The binder covered a patch of strands on its target, a bacterial glyoxalase/fosfomycin resistance/dioxygenase domain-containing protein. This surface was rich in methionine and other hydrophobic side chains, and the loops around it carried several acidic ones. All the structures and binding outcomes here came from computation, not from measurement.

The target sequence: MIGYTLVGTNDLDRAKGFYDALFATIGAGRVLEMGEMCAWGVAMDKPMFGVTRPYDQQDATIGNGTMIALVASERPTVDTLHARALELGGTCEGGPGVRGGDGDQAFYAAYFRDLDGNKLCAFRVGPA

The starting binder, an 84-residue helical minibinder: SRRRALEAVLRRYARRMTVRGAGRIAYEMEREVLRVMPGSVRRETRRAFRSFRRALRSVRHLQQLFAAYVPVMLALLRILAAAQ

Here is the predicted structure of the unmutated complex.
Amino acid sequence: MIGYTLVGTNDLDRAKGFYDALFATIGAGRVLEMGEMCAWGVAMDKPMFGVTRPYDQQDATIGNGTMIALVASERPTVDTLHARALELGGTCEGGPGVRGGDGDQAFYAAYFRDLDGNKLCAFRVGPA
Amino acid sequence: SRRRALEAVLRRYARRMTVRGAGRIAYEMEREVLRVMPGSVRRETRRAFRSFRRALRSVRHLQQLFAAYVPVMLALLRILAAAQ
Repeated sequence: MIGYTLVGTNDLDRAKGFYDALFATIGAGRVLEMGEMCAWGVAMDKPMFGVTRPYDQQDATIGNGTMIALVASERPTVDTLHARALELGGTCEGGPGVRGGDGDQAFYAAYFRDLDGNKLCAFRVGPA
Repeated sequence: SRRRALEAVLRRYARRMTVRGAGRIAYEMEREVLRVMPGSVRRETRRAFRSFRRALRSVRHLQQLFAAYVPVMLALLRILAAAQ
């Protein structure tokens, strides 16, 4: 039901480098670029994650309480996304692991921030 | 394939879109899209572009331009999928 999301950046080229490398781990690439916006996804008719300079040309800020969760098809993908984000200069907000009980509906997740401080989650629901 | 050709046009015209030039660029884009779409969906394709140009009348900022572009992109992909 989410078509796309946008988060702010104060350095578009730097953000593009971060997300190009990060999203390559899940087979996602740039889908659309328009002005000071760039969006990534696996296809044009699937959900997209984007970054933009704010339209009012003021500094981008972090939305308090905002977090974007990225679905992964398996637990190693969660591990790789988190490790890759940190290699790219992101900040750890919680390493890969099960949250709550393990089992057939286990929530396996990792949390990090991009170079503008925007919070993301990579997660997998299901058994190991 | 027609899908990849359409996606290439959509990617190229997203990069070309500006708030000031959107009307003219949308006309150019329509011509290129019609070249890659099956003849059987020509009318539906033109209808999608009429809706796009109507939405462009109220665009003043980049985020509004992007918000207008996504619906026509999705409509064109759906039109193509239904034709195959």

The binder's helix 4 lay across the target's Tyr4, Leu32, Met34 and Met37, while helix 1 met the target's Glu33, Met44 and Asp45. Each variant was built on the best design so far and compared with it. Substitutions were always in the binder, and the residues they are said to contact are the target's.

The first variant was L62T+Q63S+A67Y, in helix 4. Leu62 had rested on the target's Met34 through Met37, Gln63 had touched Met37, and Ala67 had grazed Tyr4. The predicted effect was negative. Thr62 only brushed Gly35, Ser63 shifted to Tyr55, and Tyr67 found no steady partner. The binder's Met17 and Phe66 also lost Met34, so poorer coverage of that methionine may have been the cost.

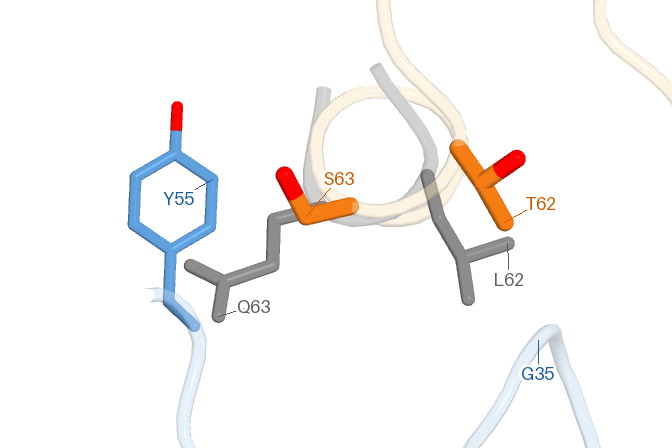
L62T and Q63S near the target's Gly35 and Tyr55, with the old binder laid onto the new pose, old side chains in gray, new ones in orange and target residues in blue. Only one of the repeated predictions is pictured each time, with dashes for its possible hydrogen bonds; only those that persist from model to model count as bonds in the text.

L10R+M73Y+L74Y replaced Leu10, which sat on the target's Met44, along with Met73 (on Leu32 and Met44) and Leu74 (on Asp45). The predicted effect was strongly negative, and no reliable binding arrangement emerged. A charge and two rings may have been too much to fit around Met44.

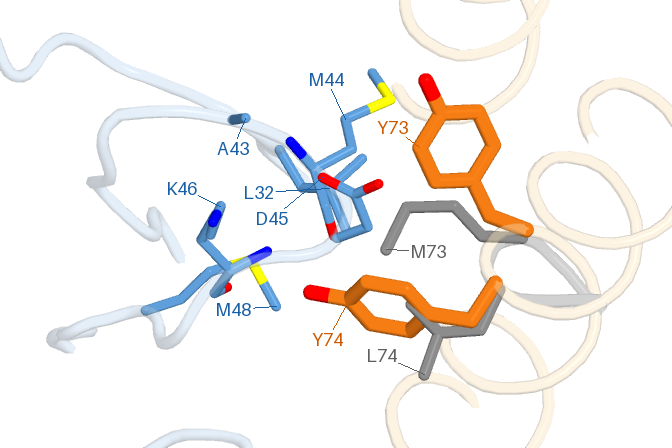
L74Y and M73Y laid onto the earlier design's pose, by the target's Leu32, Met44 and Asp45.

L62M+L74A changed the leucine on the target's Met34 through Met37 and the leucine against Asp45. This had a positive predicted effect, and both substitutions were kept. Met62 touched only Met34 and Ala74 had no steady contact, but the binder's Val70 gained Tyr4 and Leu77 gained Asp45. Helix 4 may have settled differently once those leucines were gone.

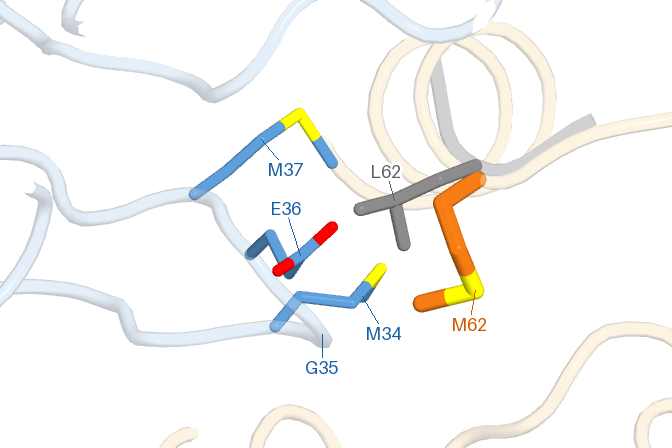
L62M beside the target's Met34, Gly35, Glu36 and Met37.

Next came M62E+A74R+A82E. Met62 had lain against the target's Met34, and neither alanine had a lasting contact. The predicted effect was large and positive, making this the best design so far. Arg74 hydrogen-bonded to the backbone of Gly3, Met44 and Lys46 and rested against Asp45. Glu62 hydrogen-bonded to the backbone of Glu36, despite their like charges, while Glu82 made no steady contact. The binder's Phe66 also reached Met48. Arginine can donate hydrogen bonds to several carbonyls at once, so it plausibly anchored the helix, though the three changes could not be separated.

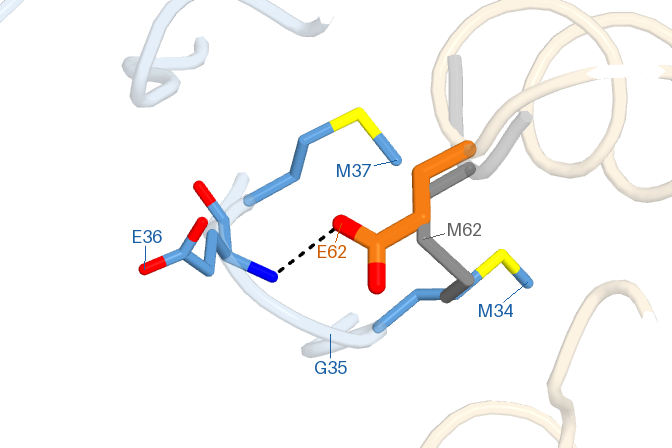
M62E next to the target's Met34 through Met37.

In H61A+A67T+Y69W, the outgoing His61 had touched the target's Tyr55, Ala67 had skimmed Tyr4, and Tyr69 had covered Leu32 and Met34. The result was a strongly negative predicted effect. Ala61 and Trp69 kept the same partners, and Thr67 added a hydrogen bond to Tyr4, so the contacts did not explain the drop.

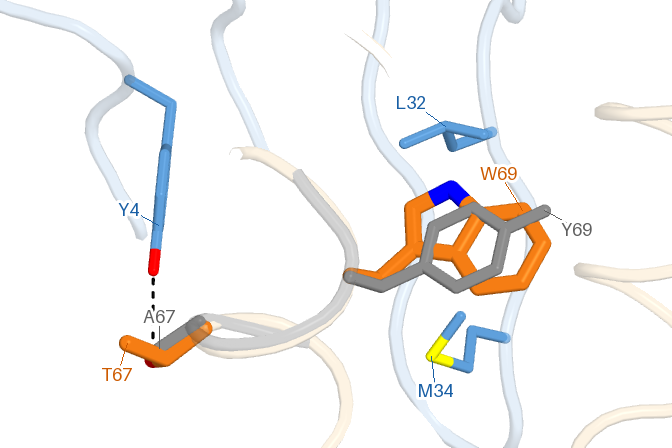
Y69W and A67T with the target's Tyr4, Leu32 and Met34.

H61S+V70L+R74M altered His61 on the target's Tyr55, Val70 on Tyr4 and Met48, and Arg74 with its backbone hydrogen bonds. Here the predicted effect was sharply negative. Ser61 and Met74 had no stable contacts, and Leu70 held only Tyr4. Methionine cannot donate arginine's hydrogen bonds, which probably contributed.

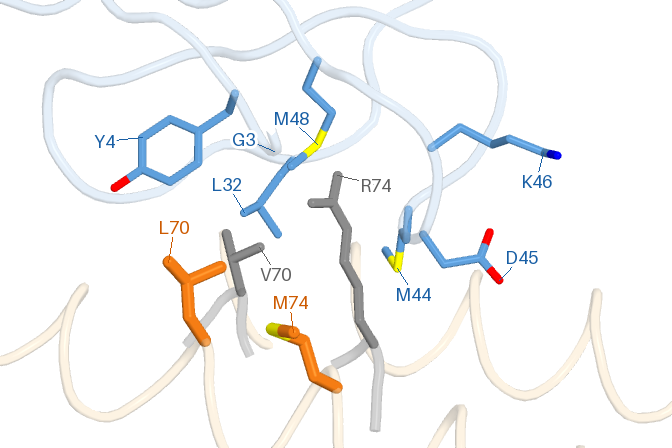
R74M and V70L among the target's Gly3, Tyr4, Met44, Asp45, Lys46 and Met48.

R20P+E62L+R74L put proline in place of Arg20, which had no steady target contact, and returned the backbone-bonding Glu62 and Arg74 to leucine. A large negative effect was predicted. The leucines regained their original packing but offered no hydrogen bonds, and the binder's Phe66 and Val70 lost Met48. This suggested that polar contacts suited these loops better, although a proline in helix 2 could also have hurt.

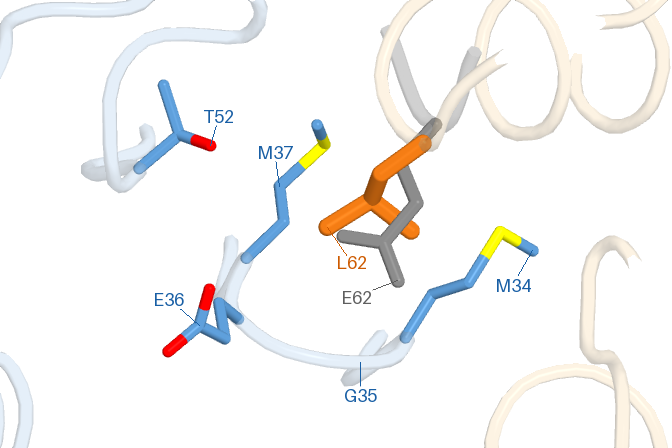
E62L against the target's Met34 through Met37, with Thr52 nearby.

R35G+R46E+P71A involved binder residues in helices 2, 3 and 4, none in steady contact with the target. The predicted effect was positive, and all three were carried forward. The new residues made no steady contacts either, leaving the gain unexplained by the interface. Removing a proline may have steadied helix 4, or the change in overall charge may have helped.

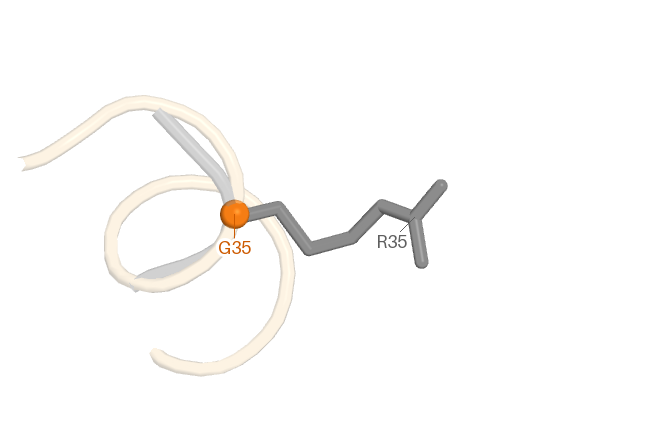
R35G in the binder, with no target residue close enough to be drawn.

With M17Y+H61L+F66M, the residues replaced were Met17 on the target's Met34, His61 on Tyr55, and Phe66, which spanned Tyr4, Leu32, Met34, Met37 and Met48. The prediction was for a negative effect. Leu61 retained Tyr55, but Tyr17 hardly reached Met34 and Met66 missed Met48. A flexible methionine probably filled this broad hydrophobic site less well than a ring.

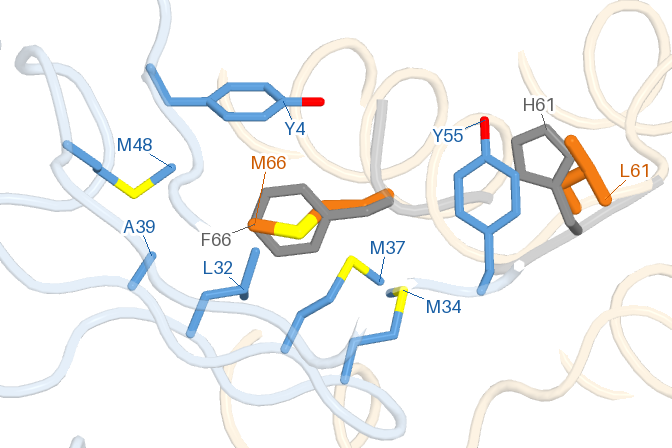
F66M and H61L by the target's Tyr4, Leu32, Met34, Met37, Met48 and Tyr55.

E7Q+A14R+Q63R changed Glu7, which leaned on the target's Met44, Ala14, which lightly touched Leu32 through Met34, and Gln63, by then on Leu6. Its predicted effect was heavily negative. Gln7 stayed on Met44, Arg14 bonded to the backbone of Arg30 and Val31, and Arg63 bonded to Thr52. However, the binder's Arg15 lost its backbone-to-backbone hydrogen bond with Glu33, so the bulk at position 14 may have displaced helix 1.

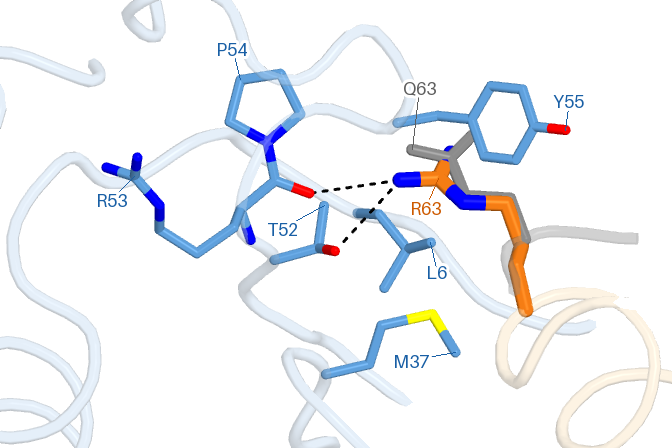
Q63R near the target's Leu6, Met37 and Thr52.

R3E+R11H+R15K swapped three helix 1 arginines. Arg3 had formed a salt bridge with the target's Asp45, Arg11 had rested on Met44, and Arg15 had held Glu33 by both backbone and side chain. The effect was predicted to be negative. Lys15 preserved both links, but His11 made only glancing contacts and Glu3 had no steady partner. Replacing a salt bridge with a like charge was a likely cause.

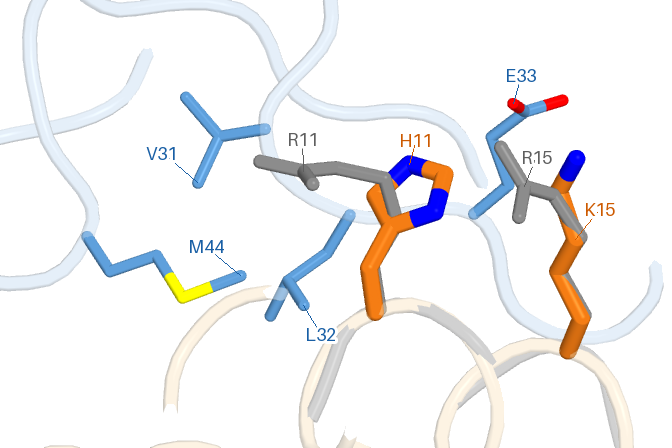
R11H and R15K beside the target's Val31, Leu32, Glu33 and Met44.

E7R+F66Y+L77F changed Glu7 and Leu77, both on the target's Met44, and Phe66 in the hydrophobic center. The predicted effect came out strongly negative. Arg7 and Phe77 kept Met44. Tyr66 hydrogen-bonded to the backbone of Met34 but left Tyr4, Leu32 and Met48, and the binder's Glu62 and Arg74 each lost a backbone bond. The hydroxyl may have drawn the ring out of its seat.

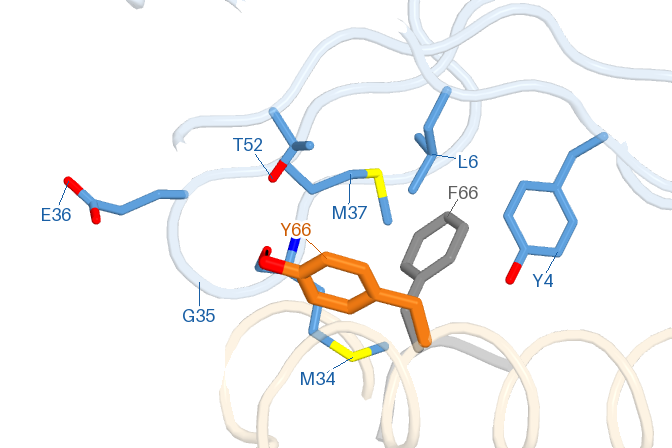
F66Y among the target's Tyr4, Leu6, Met34 and Met37.

In R3K+M73H, the starting points were Arg3, paired with the target's Asp45, and Met73, lying on Leu32 and Met44. This gave a large negative predicted effect. Lys3 did not sustain the salt bridge, despite its charge. His73 kept its packing and bonded to the backbone of Met44, while the binder's Arg74 lost its own bond there, hinting that the two competed.

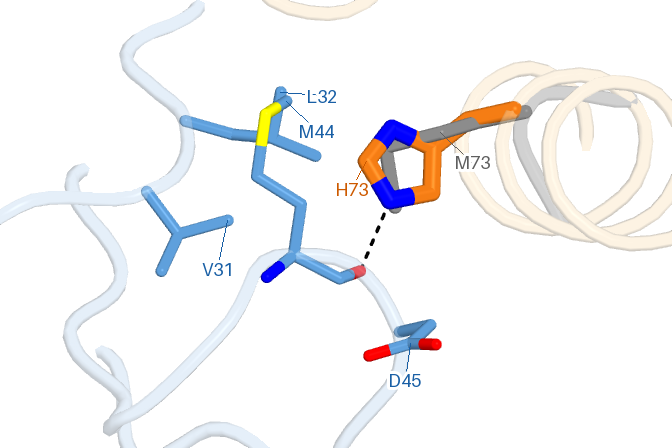
M73H with the target's Val31, Leu32, Met44 and Asp45.

E7R+A14V replaced Glu7 on the target's Met44 and Ala14 at the edge of Leu32 through Met34. By prediction, the effect was steeply negative. Arg7 remained on Met44 and Val14 pressed on Leu32 and Met34, but the binder's Arg15 again lost its backbone bond to Glu33, and Tyr69 lost Leu32. Even valine seemed to crowd this spot, although the charge reversal could have contributed.

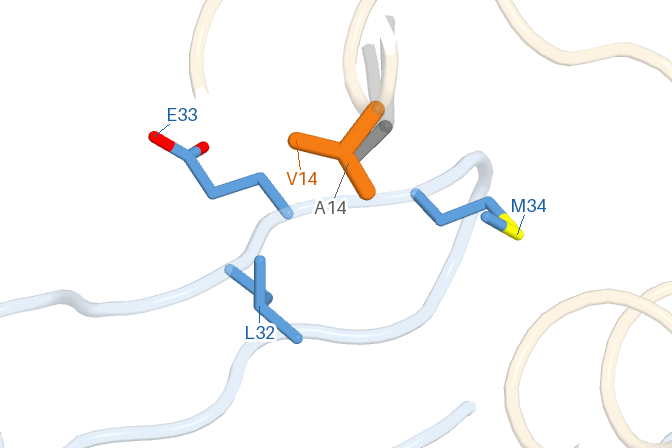
A14V facing the target's Leu32, Glu33 and Met34.

A14V+F66Y+A67V enlarged the central Phe66 and two alanines, Ala14 just touching the target's Leu32 through Met34 and Ala67 just touching Tyr4. The predicted effect was severely negative. The binder could not be placed with confidence, so any crowding from the added bulk remained a guess.

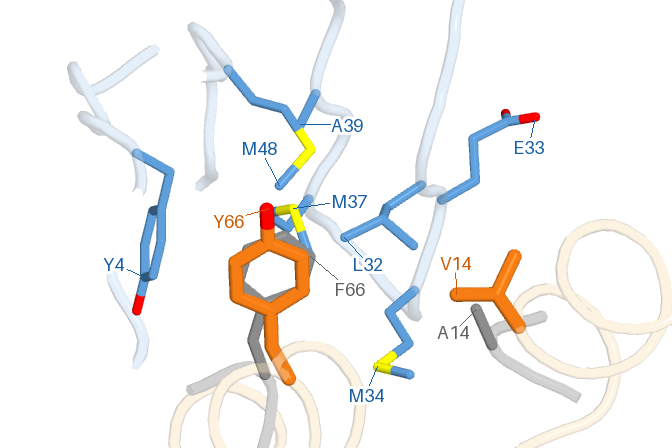
F66Y and A14V with the target's Tyr4, Leu32, Glu33, Met34 and Met48.

R3L+E7P+R74Y took out Arg3, the salt-bridge partner of the target's Asp45, together with Glu7 on Met44 and the backbone-bonding Arg74. Strongly negative was the predicted effect of this combination. Leu3 lost contact, and Tyr74 merely skimmed the loop that arginine had gripped. Pro7 still touched Met44 but may have distorted helix 1.

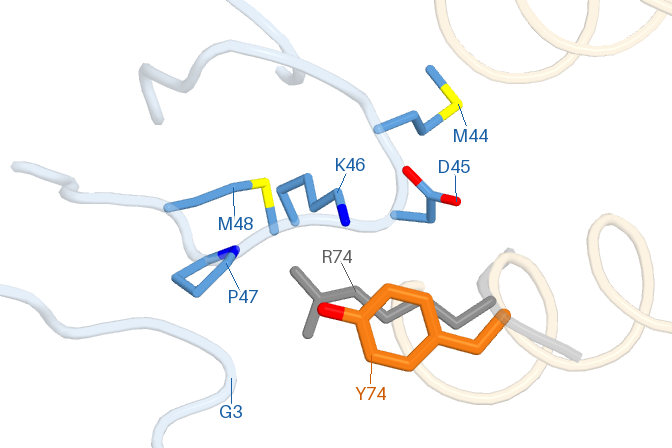
R74Y by the target's Gly3 and Met44 through Met48.

E7V+A14F+R15N changed Glu7 on the target's Met44, Ala14 near Leu32 through Met34, and Arg15, doubly linked to Glu33. It had a large negative predicted effect. Val7 kept Met44 and Phe14 lay on Leu32 through Met34, but Asn15 scarcely touched Glu33, and the binder's Tyr69 lost both Leu32 and Met34. The new ring apparently took space that Tyr69 had used.

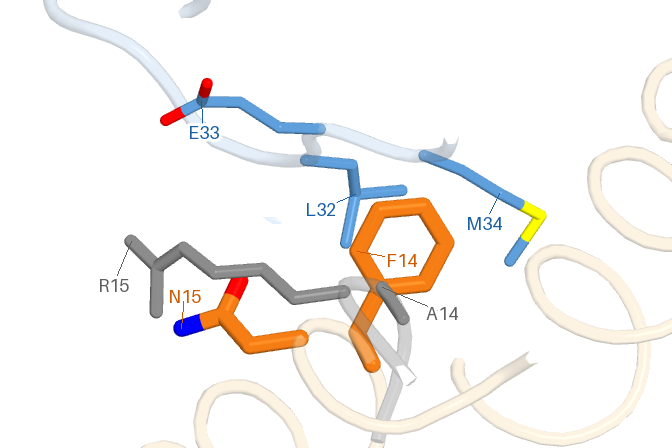
A14F and R15N along the target's Leu32, Glu33 and Met34.

L10G+F66L+M73A shrank Leu10 on the target's Met44, Phe66 in the central site, and Met73 on Leu32 and Met44. The effect was predicted to be deeply negative. Gly10 lost its contact, Leu66 fell short of Met48, and Ala73 gave up Leu32. The binder's Glu7 and Arg11 also came off Met44. Smaller side chains probably left gaps, and glycine may have loosened helix 1.

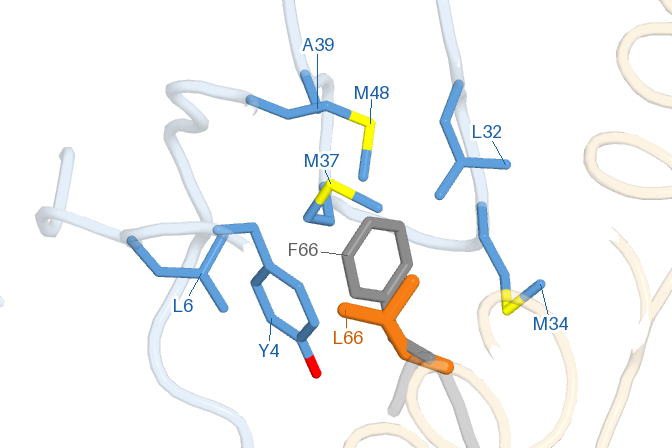
F66L among the target's Tyr4, Leu32, Met34, Met37 and Met48.

The best design overall was the one reached with R35G+R46E+P71A, which also carried L62E+L74R+A82E relative to the start. Its interface was modelled with confidence, and its predicted binding was far better than the starting binder's.

Its sequence: SRRRALEAVLRRYARRMTVRGAGRIAYEMEREVLGVMPGSVRRETERAFRSFRRALRSVRHEQQLFAAYVAVMRALLRILAEAQ

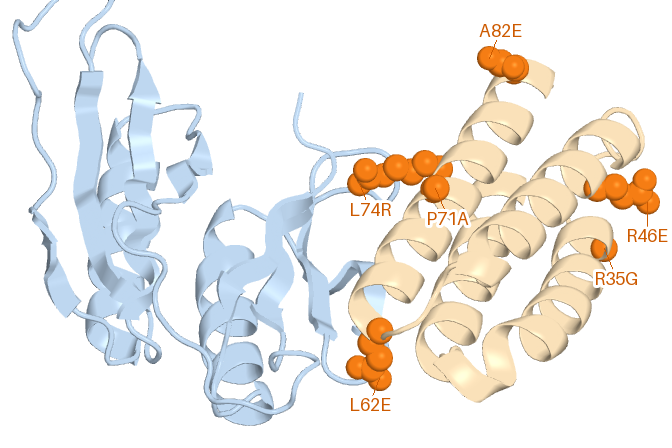
The whole final complex, with the target in pale blue, the binder in pale orange and the side chains that differ from the start as orange spheres.

For this target, the predictions favored a hydrophobic center with polar anchors around it, although no substitution was tested alone. In the center, the binder's Phe66, Tyr69 and Val70 together covered the target's Tyr4, Leu32, Met34, Met37 and Met48, while the aliphatic Leu10, Met73 and Leu77 surrounded the target's Met44. At the edges, the preferred side chains were arginine at binder position 74 for the backbone of Gly3, Met44 and Lys46, glutamate at 62 for the backbone of Glu36, arginine at 3 for Asp45, and a basic residue at 15 for Glu33.

The predictions argued against enlarging the binder's Ala14 or Ala67, replacing Glu7 or Phe66, putting a ring at position 73, or trading Arg74 for a hydrophobic residue. New hydrogen bonds tended not to pay off when established contacts were lost along the way.